# Fitting a minibinder to a Brevundimonas Hsp90 activator homologue

Target sequence: MTVEVRVEKRFRHPRERVFDAFLDPTRVGEWLFHTPAGVMERTDYDPRLGGAFAIFERRGEDLARHFGRFVEIERPARIVFDFWVDEAPEAPTRVTVTFEPDGAGCVVVLSHDLAPAWAAYADRSAAGWTMILDSLERTI

Starting binder: VKLNEVPSPDDPEALREWYAAAIEHMDELRRRIRASSLSEETKRRLLRELRELYYFGGAGGVLEVEAEFEAAQ

This is the structural model for those sequences.
């Protein structure tokens, strides 16, 4: 049984622009899994159906290693990827991102299905995704 | 820098300084946990909690893990 983490952000940009930021491997390291004091060490990012990513950020003495695989890309409305940390892909979680028009801008909804063992981290996970989406808006 | 008071996202310099302080505190806490006389099982649990804070965006939770570490000693 998973625990859903759901965050929402309104962007002033058309959804195509926000969507296409998820497809730009040259800029993704500026916002995705990037934290204010971290140093990005690896941004391997293949944003196509079945493509994988490996995004590593140095955080002091620790290296935060994020992995994923795209399972759905429906421009400009929806992206789905499997997500895991460390090098153990046997327990991926699922992230779904949807993009809906909202006047001249859009509303982005991100849903992350956490494993039950991680349920205690739901609020922090929501805060983390919110920070990432805020960073995305500053990047584009 | 007060780790229990997260700066506004509208002040990116203050936020960066806060995160840097949180990272230094986490590094020190990690070293203290490893050097402690706690059981290996307890050390693995506390270190996993610290690592999961980073992955779920919660550097501010370092004080909560520290309190748990102190209570376990």
């Amino acid at each position: 049984m998973t625990v859903e983490v759901r965050v929402e952000k309104r962007f002033r940009h058309p959804r195509e622009r926000v969507f296409d930021a998820f497809l730009d491997p040259t800029r993704v390291g500026e916002w995705l899994f990037h934290t204010p004091a971290g140093v990005m060490e690896r941004t391997d990012y293949d944003p196509r159906l079945g493509g994988a990513f490996a995004i590593f950020e140095r955080r002091g003495e620790d290296l935060a290693r994020h992995f994923g695989r795209f399972v759905e890309i429906e421009r400009p409305a929806r992206i789905v990827f499997d997500f895991w940390v460390d090098e153990a892909p046997e327990a991926p979680t699922r992230v779904t991102v949807t993009f809906e028009p909202d006047g001249a801008g859009c509303v982005v909804v991100l849903s992350h299905d956490l494993a039950p063992a991680w349920a205690a981290y739901a609020d922090r996970s929501a805060a983390g995704w919110t920070m990432i989406l805020d960073s995305l808006e500053r990047t584009i | 820098v007060k780790l229990n008071e997260v700066p506004s996202p509208d002040d990116p310099e203050a936020l960066r300084e806060w995160y840097a302080a949180a990272i230094e505190h986490m590094d020190e806490l990690r070293r203290r946990i490893r050097a402690s006389s706690l059981s290996e099982e307890t050390k693995r649990r506390l270190l996993r909690e610290l690592r999961e804070l980073y992955y779920f965006g919660g550097a501010g939770g370092v004080l909560e893990v520290e309190a748990e570490f102190e209570a376990a000693q």

Our target was the Activator of Hsp90 ATPase homologue 1/2-like C-terminal domain-containing protein from Brevundimonas, and the binder was a helical miniprotein of 73 residues. All structures and changes in binding described here were computed, and none was tested at the bench.

Picture the site in three parts. The binder's first helix lay against the target's T35–G38 loop and ran on to an acidic turn, where E61 and D62 followed R59. Its second helix met a largely nonpolar patch around target A64, V85, W118 and Y121, edged by R124. Each round made one swap in the current lead, the best design up to that point.

## Along the T35 loop and the acidic turn

We began with Y19->I in the binder's first helix, where tyrosine rested against target T35, P36 and M131. Predicted affinity decreased. The variant could not be placed reliably on the target, so its contacts were unknown. A short, branched side chain probably could not cover what the ring had.

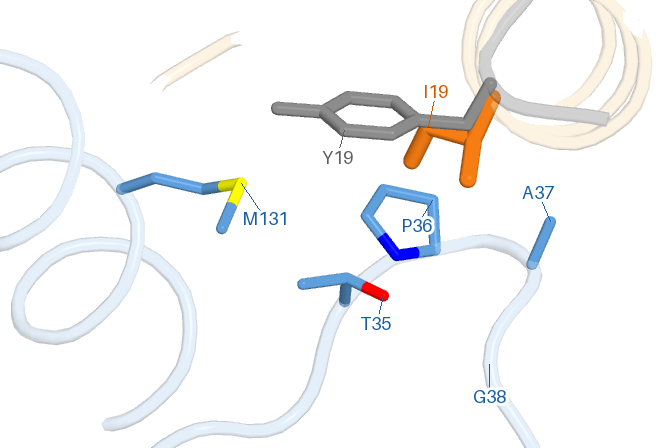
Y19->I overlaid on the earlier pose near target T35, P36 and M131, with the old side chain gray, the new one orange and target residues blue. These views use one predicted model apiece and draw its polar contacts as dashes; the text counts only contacts that most of the models share.

Y19->F changed the same tyrosine, this time removing only its hydroxyl. Predicted affinity held about level, and Y19 stayed. Phenylalanine kept the packing and also touched target A37, although binder R16 lost A37 and binder Y55 lost a hydrogen bond to the backbone of target R65. Together, these rounds suggested that the ring mattered more than the hydroxyl.

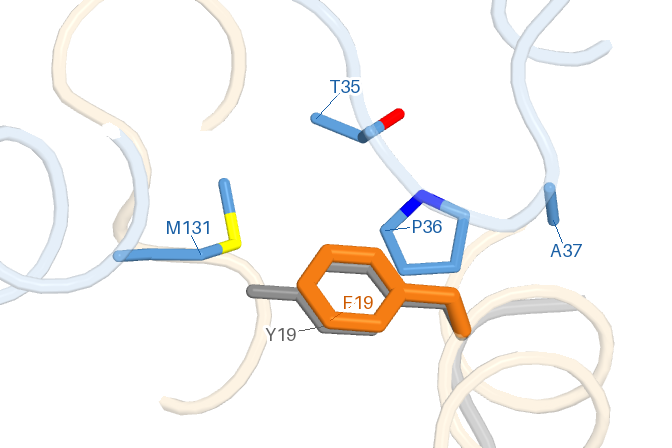
Y19->F beside target T35, P36, A37 and M131.

Further along the helix, M26->R replaced a methionine that had no lasting contact with the target. Predicted affinity increased, and this became the current lead. Arginine formed a salt bridge with target D62, likely benefiting from both its charge and its reach. An unfavorable approach between binder R51 and target R65 also disappeared.

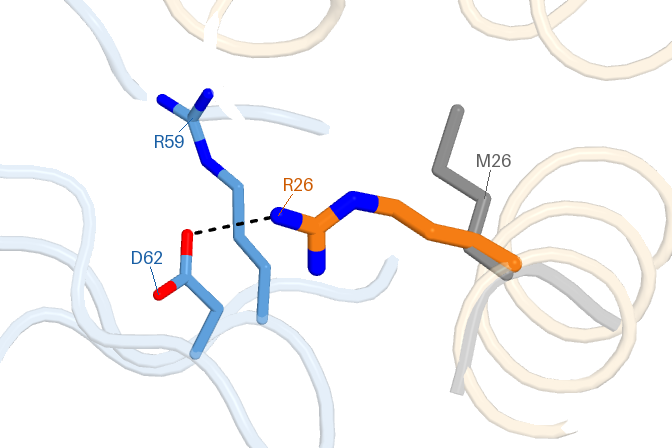
M26->R near target R59 and D62.

One helical turn back, I23->Y replaced an isoleucine that leaned on target R59. The result was a large increase in predicted affinity, and the swap was carried forward. Tyrosine packed against target A37 and R59 and hydrogen-bonded to T35, while binder R26 gained a hydrogen bond to the R59 backbone. The larger side chain apparently tied the loop and the turn into one binding surface.

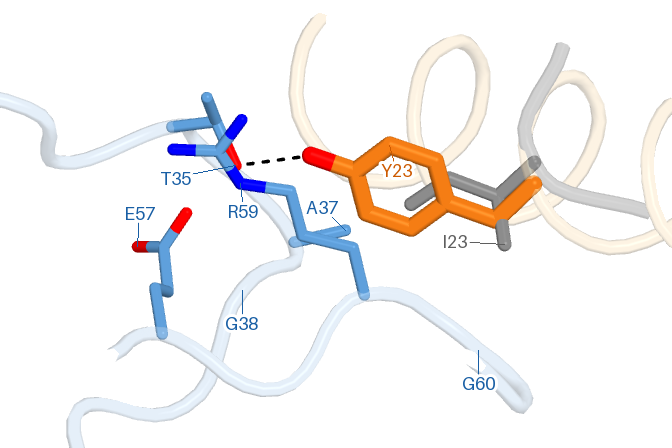
I23->Y among target T35, A37 and R59.

## Between the loop and the nonpolar patch

Next came G57->A, just past the binder's second helix, where glycine grazed target R124. Predicted affinity hardly moved, so glycine remained. The added methyl group rested on R124, presumably burying too little surface to matter.

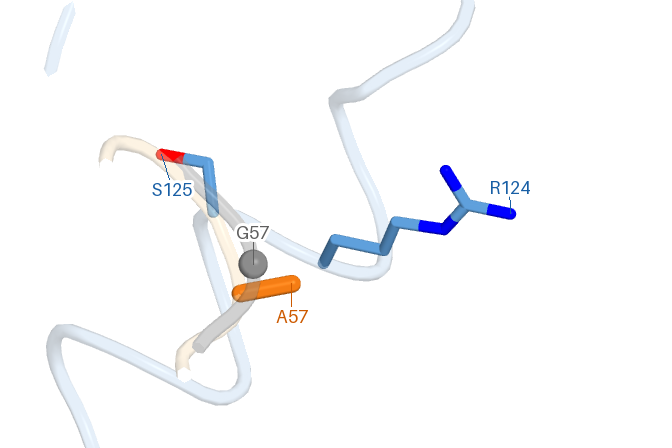
G57->A next to target R124 and S125.

Y23->E exchanged the tyrosine spanning target T35, A37 and R59 for an acid. This decreased predicted affinity, and Y23 was retained. Glutamate still touched R59 and hydrogen-bonded to the backbone of target G60, but it lost T35 and A37. Reaching the loop seemed more valuable than offering R59 an opposite charge.

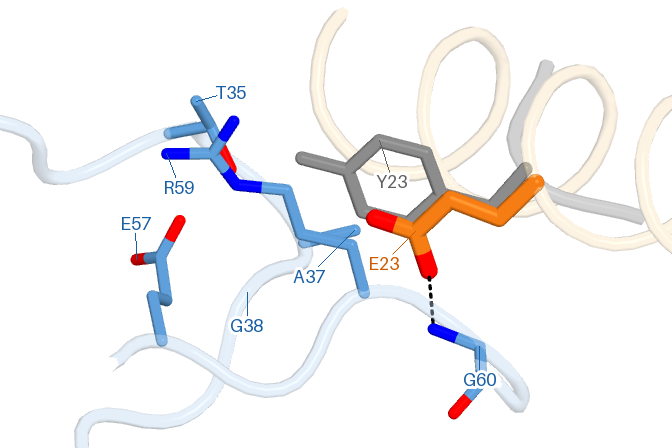
Y23->E with target T35, A37, R59 and G60.

In the second helix, F56->I removed a ring that lay against target L114, W118 and Y121, at a position sharing a backbone hydrogen bond with S125. Predicted affinity was about the same, and the current lead stood. Isoleucine sat against different target residues, S125, G128 and W129, so one set of packing contacts may have compensated for another.

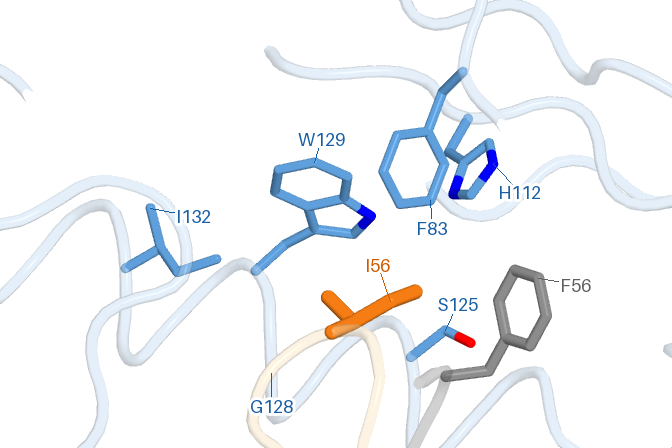
F56->I, with the old binder overlaid on the new pose, near target S125, G128 and W129.

E49->D shortened a second-helix acid that only brushed target Y121. There was no appreciable change in predicted affinity, and E49 stayed. Aspartate packed against Y121 and hydrogen-bonded to it, but such a bond may merely replace one made with water.

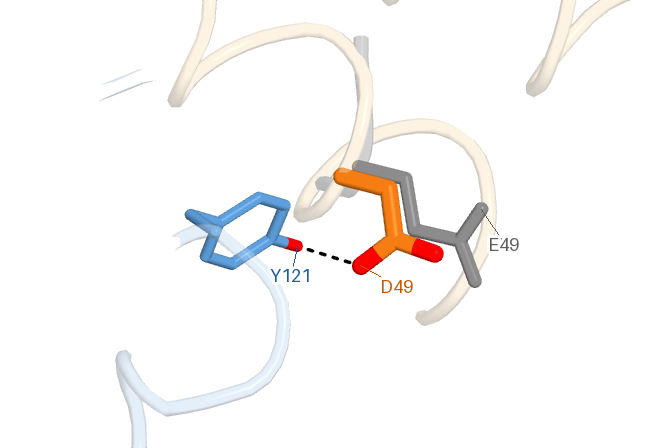
E49->D beside target Y121.

Back in the first helix, A20->P replaced an alanine in faint contact with target A37. Predicted affinity decreased sharply, and the swap was dropped. Proline itself packed against A37, but binder R16 lost its contacts with target P36 and A37. Proline lacks the backbone NH that a helix uses for hydrogen bonding, so it probably distorted this stretch.

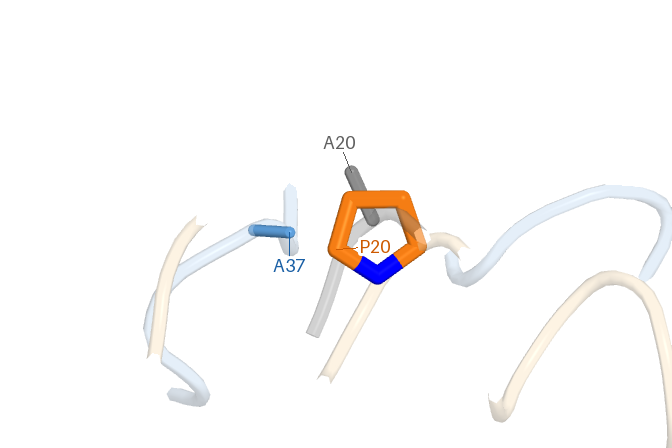
A20->P next to target A37.

R16->K then changed that first-helix arginine, which lay across target P36 and A37 in the current lead. Predicted affinity was essentially unchanged, leaving R16 in place. Lysine touched the same residues, suggesting that this packing did not require arginine's guanidinium group.

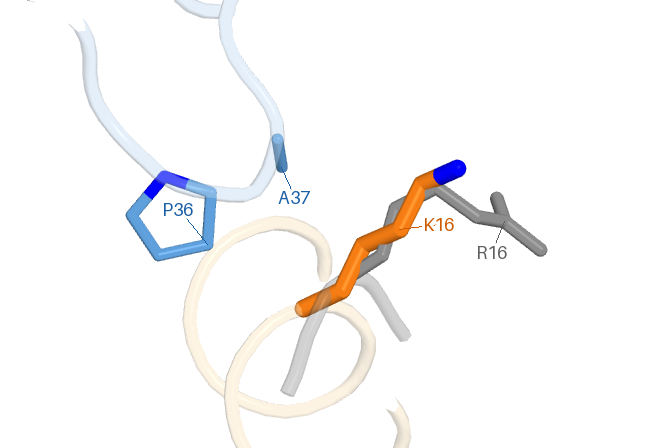
R16->K alongside target P36 and A37.

On the second helix, L53->F enlarged a leucine resting on target Y121 and R124. The variant roughly matched the current lead in predicted affinity and was not adopted. Phenylalanine made no persistent target contact, which hinted that the leucine's packing contributed little.

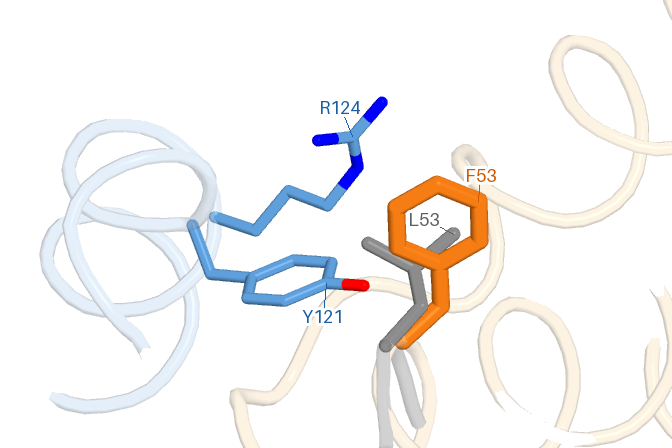
L53->F near target Y121 and R124.

L53->I kept the size of that leucine but moved its branch point. Again predicted affinity stayed about level, and L53 remained. Isoleucine kept target R124 and lost Y121, as might be tolerated at the rim of an interface.

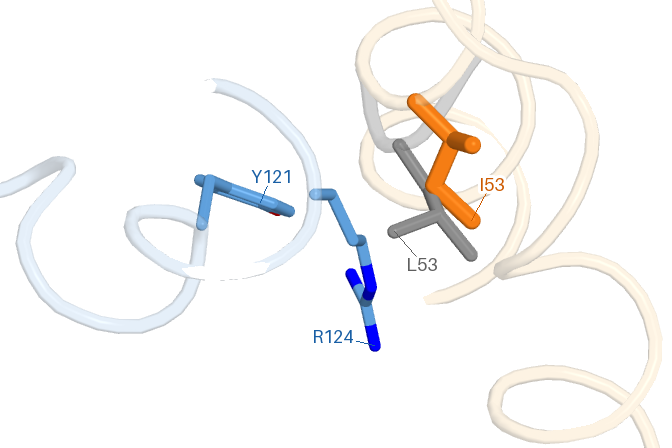
L53->I near target Y121 and R124.

## The acidic turn and its surroundings

Next door, Y54->Q replaced a tyrosine that only skimmed target R59. Predicted affinity increased, giving us a new current lead. Glutamine packed against target D62 and hydrogen-bonded to R59 through its own backbone, as the tyrosine had in the starting design. Binder F56 also regained contact with target R124. The slimmer side chain may have let the second helix settle more snugly.

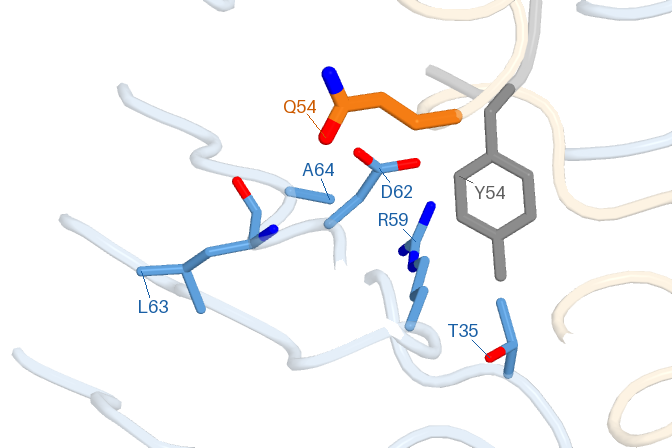
Y54->Q among target R59, D62, L63 and A64.

E17->A removed a first-helix charge that had no regular partner on the target. Predicted affinity showed little response, and E17 was kept. Alanine found no partner either, so the position probably lay outside the interface.

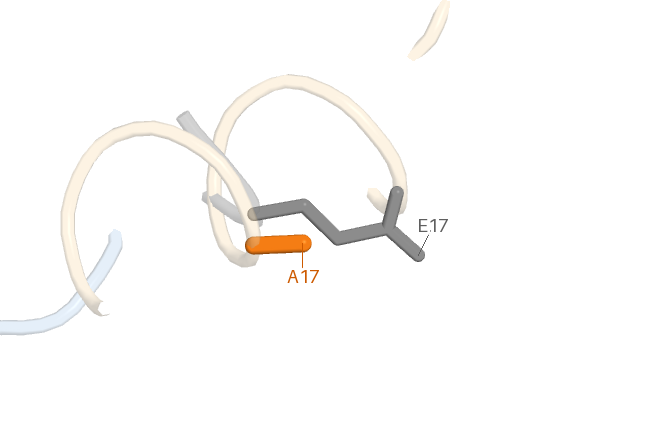
E17->A, with no target residue near enough to be drawn.

R26->M restored the original methionine in place of the arginine that engaged target D62 and the R59 backbone. Predicted affinity decreased, so R26 stayed. Methionine held neither contact. Binder R51 paired with D62 instead, but also came near the like charge of target R65, and binder R30 lost its salt bridge to target E61. The rearranged charges apparently could not stand in for R26.

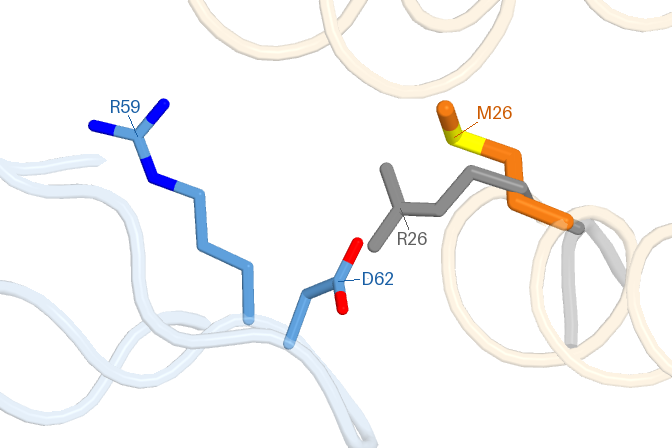
R26->M near target R59 and D62.

R26->H put a polar ring in place of the same arginine. This too decreased predicted affinity and was set aside. Histidine made no stable target contact, and gains elsewhere, including a salt bridge from binder R51 to target D86, did not compensate. Being shorter and mostly neutral, histidine likely lacked the reach and charge for D62.

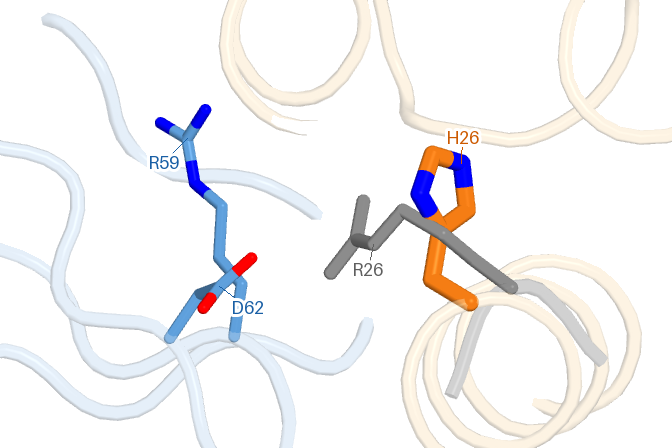
R26->H near target R59 and D62.

In the second helix, Y55->I replaced a tyrosine nestled against target A64, R65, H66 and V85. A decrease in predicted affinity followed, and Y55 was retained. Isoleucine touched V85 and W118 but left the A64–H66 strand, while binder Q54 lost its packing against target D62. The long, flat tyrosine probably covered that strand better.

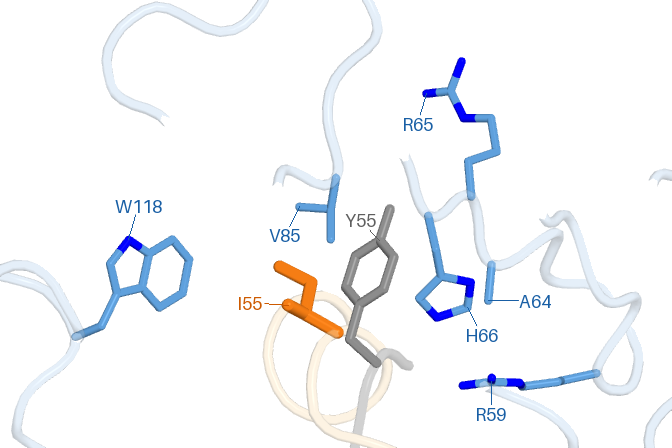
Y55->I with target A64, R65, H66, V85 and W118.

R30->E reversed a first-helix charge that formed salt bridges with target E61 and D62. Predicted affinity decreased, and the current lead stood. Glutamate put a negative charge close to D62, and binder Y19 and F56 lost some of their packing. Repulsion at the turn may have unsettled distant parts of the interface.

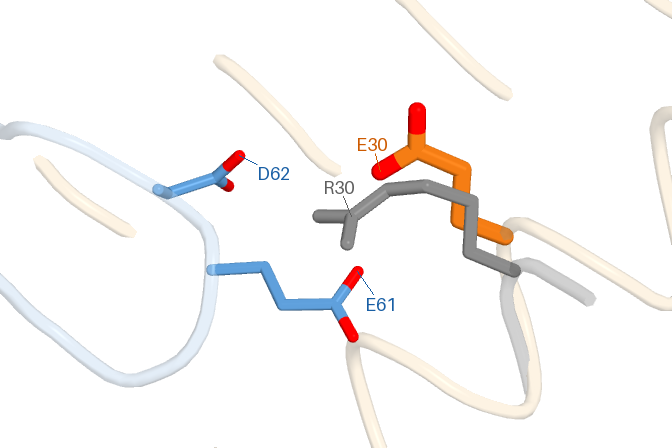
R30->E beside target E61 and D62.

R16->A trimmed the arginine lying over target P36 and A37 to a methyl group. Predicted affinity remained much the same, and the swap was not kept. Alanine touched only P36, and binder Y55 lost contact with target R65. As with lysine, little seemed to depend on the side chain at position 16.

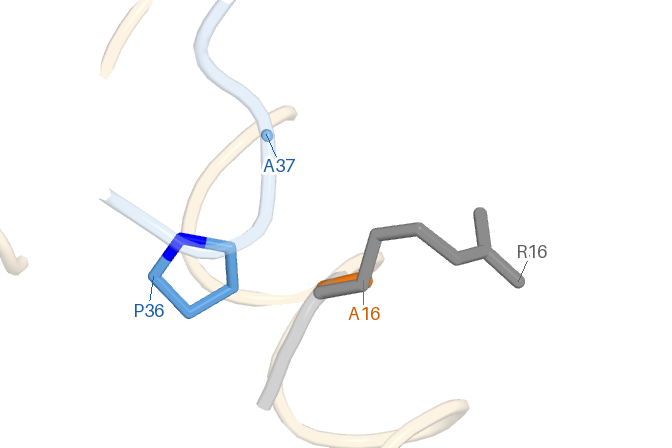
R16->A alongside target P36 and A37.

## The interface as a whole

The best design overall combined M26->R, I23->Y and Y54->Q. Its predicted affinity was far higher than that of the starting binder, and its interface was modelled with confidence.

Final binder: VKLNEVPSPDDPEALREWYAAAYEHRDELRRRIRASSLSEETKRRLLRELRELQYFGGAGGVLEVEAEFEAAQ

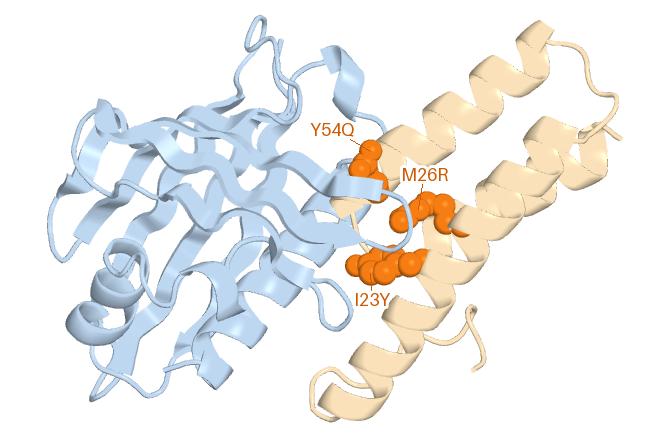
The final complex, with the target pale blue, the binder pale orange and the side chains that differ from the start as orange spheres.

So what did this target want? At its T35 loop, the predictions favored an aromatic ring at binder position 19 and a tyrosine at 23 that reached both T35 and R59. At the acidic turn, they favored long, positive side chains, namely arginines at binder positions 26 and 30, with glutamine preferred to tyrosine at 54. Against the target's A64–H66 strand, they favored tyrosine at binder position 55.

Binder positions 16, 17, 49, 53, 56 and 57 tolerated the swaps tried, and an added contact alone did not ensure higher predicted affinity. The predictions argued against proline at 20, acids at 23 or 30, loss of the arginine at 26, and isoleucine in place of the rings at 19, 23 or 55.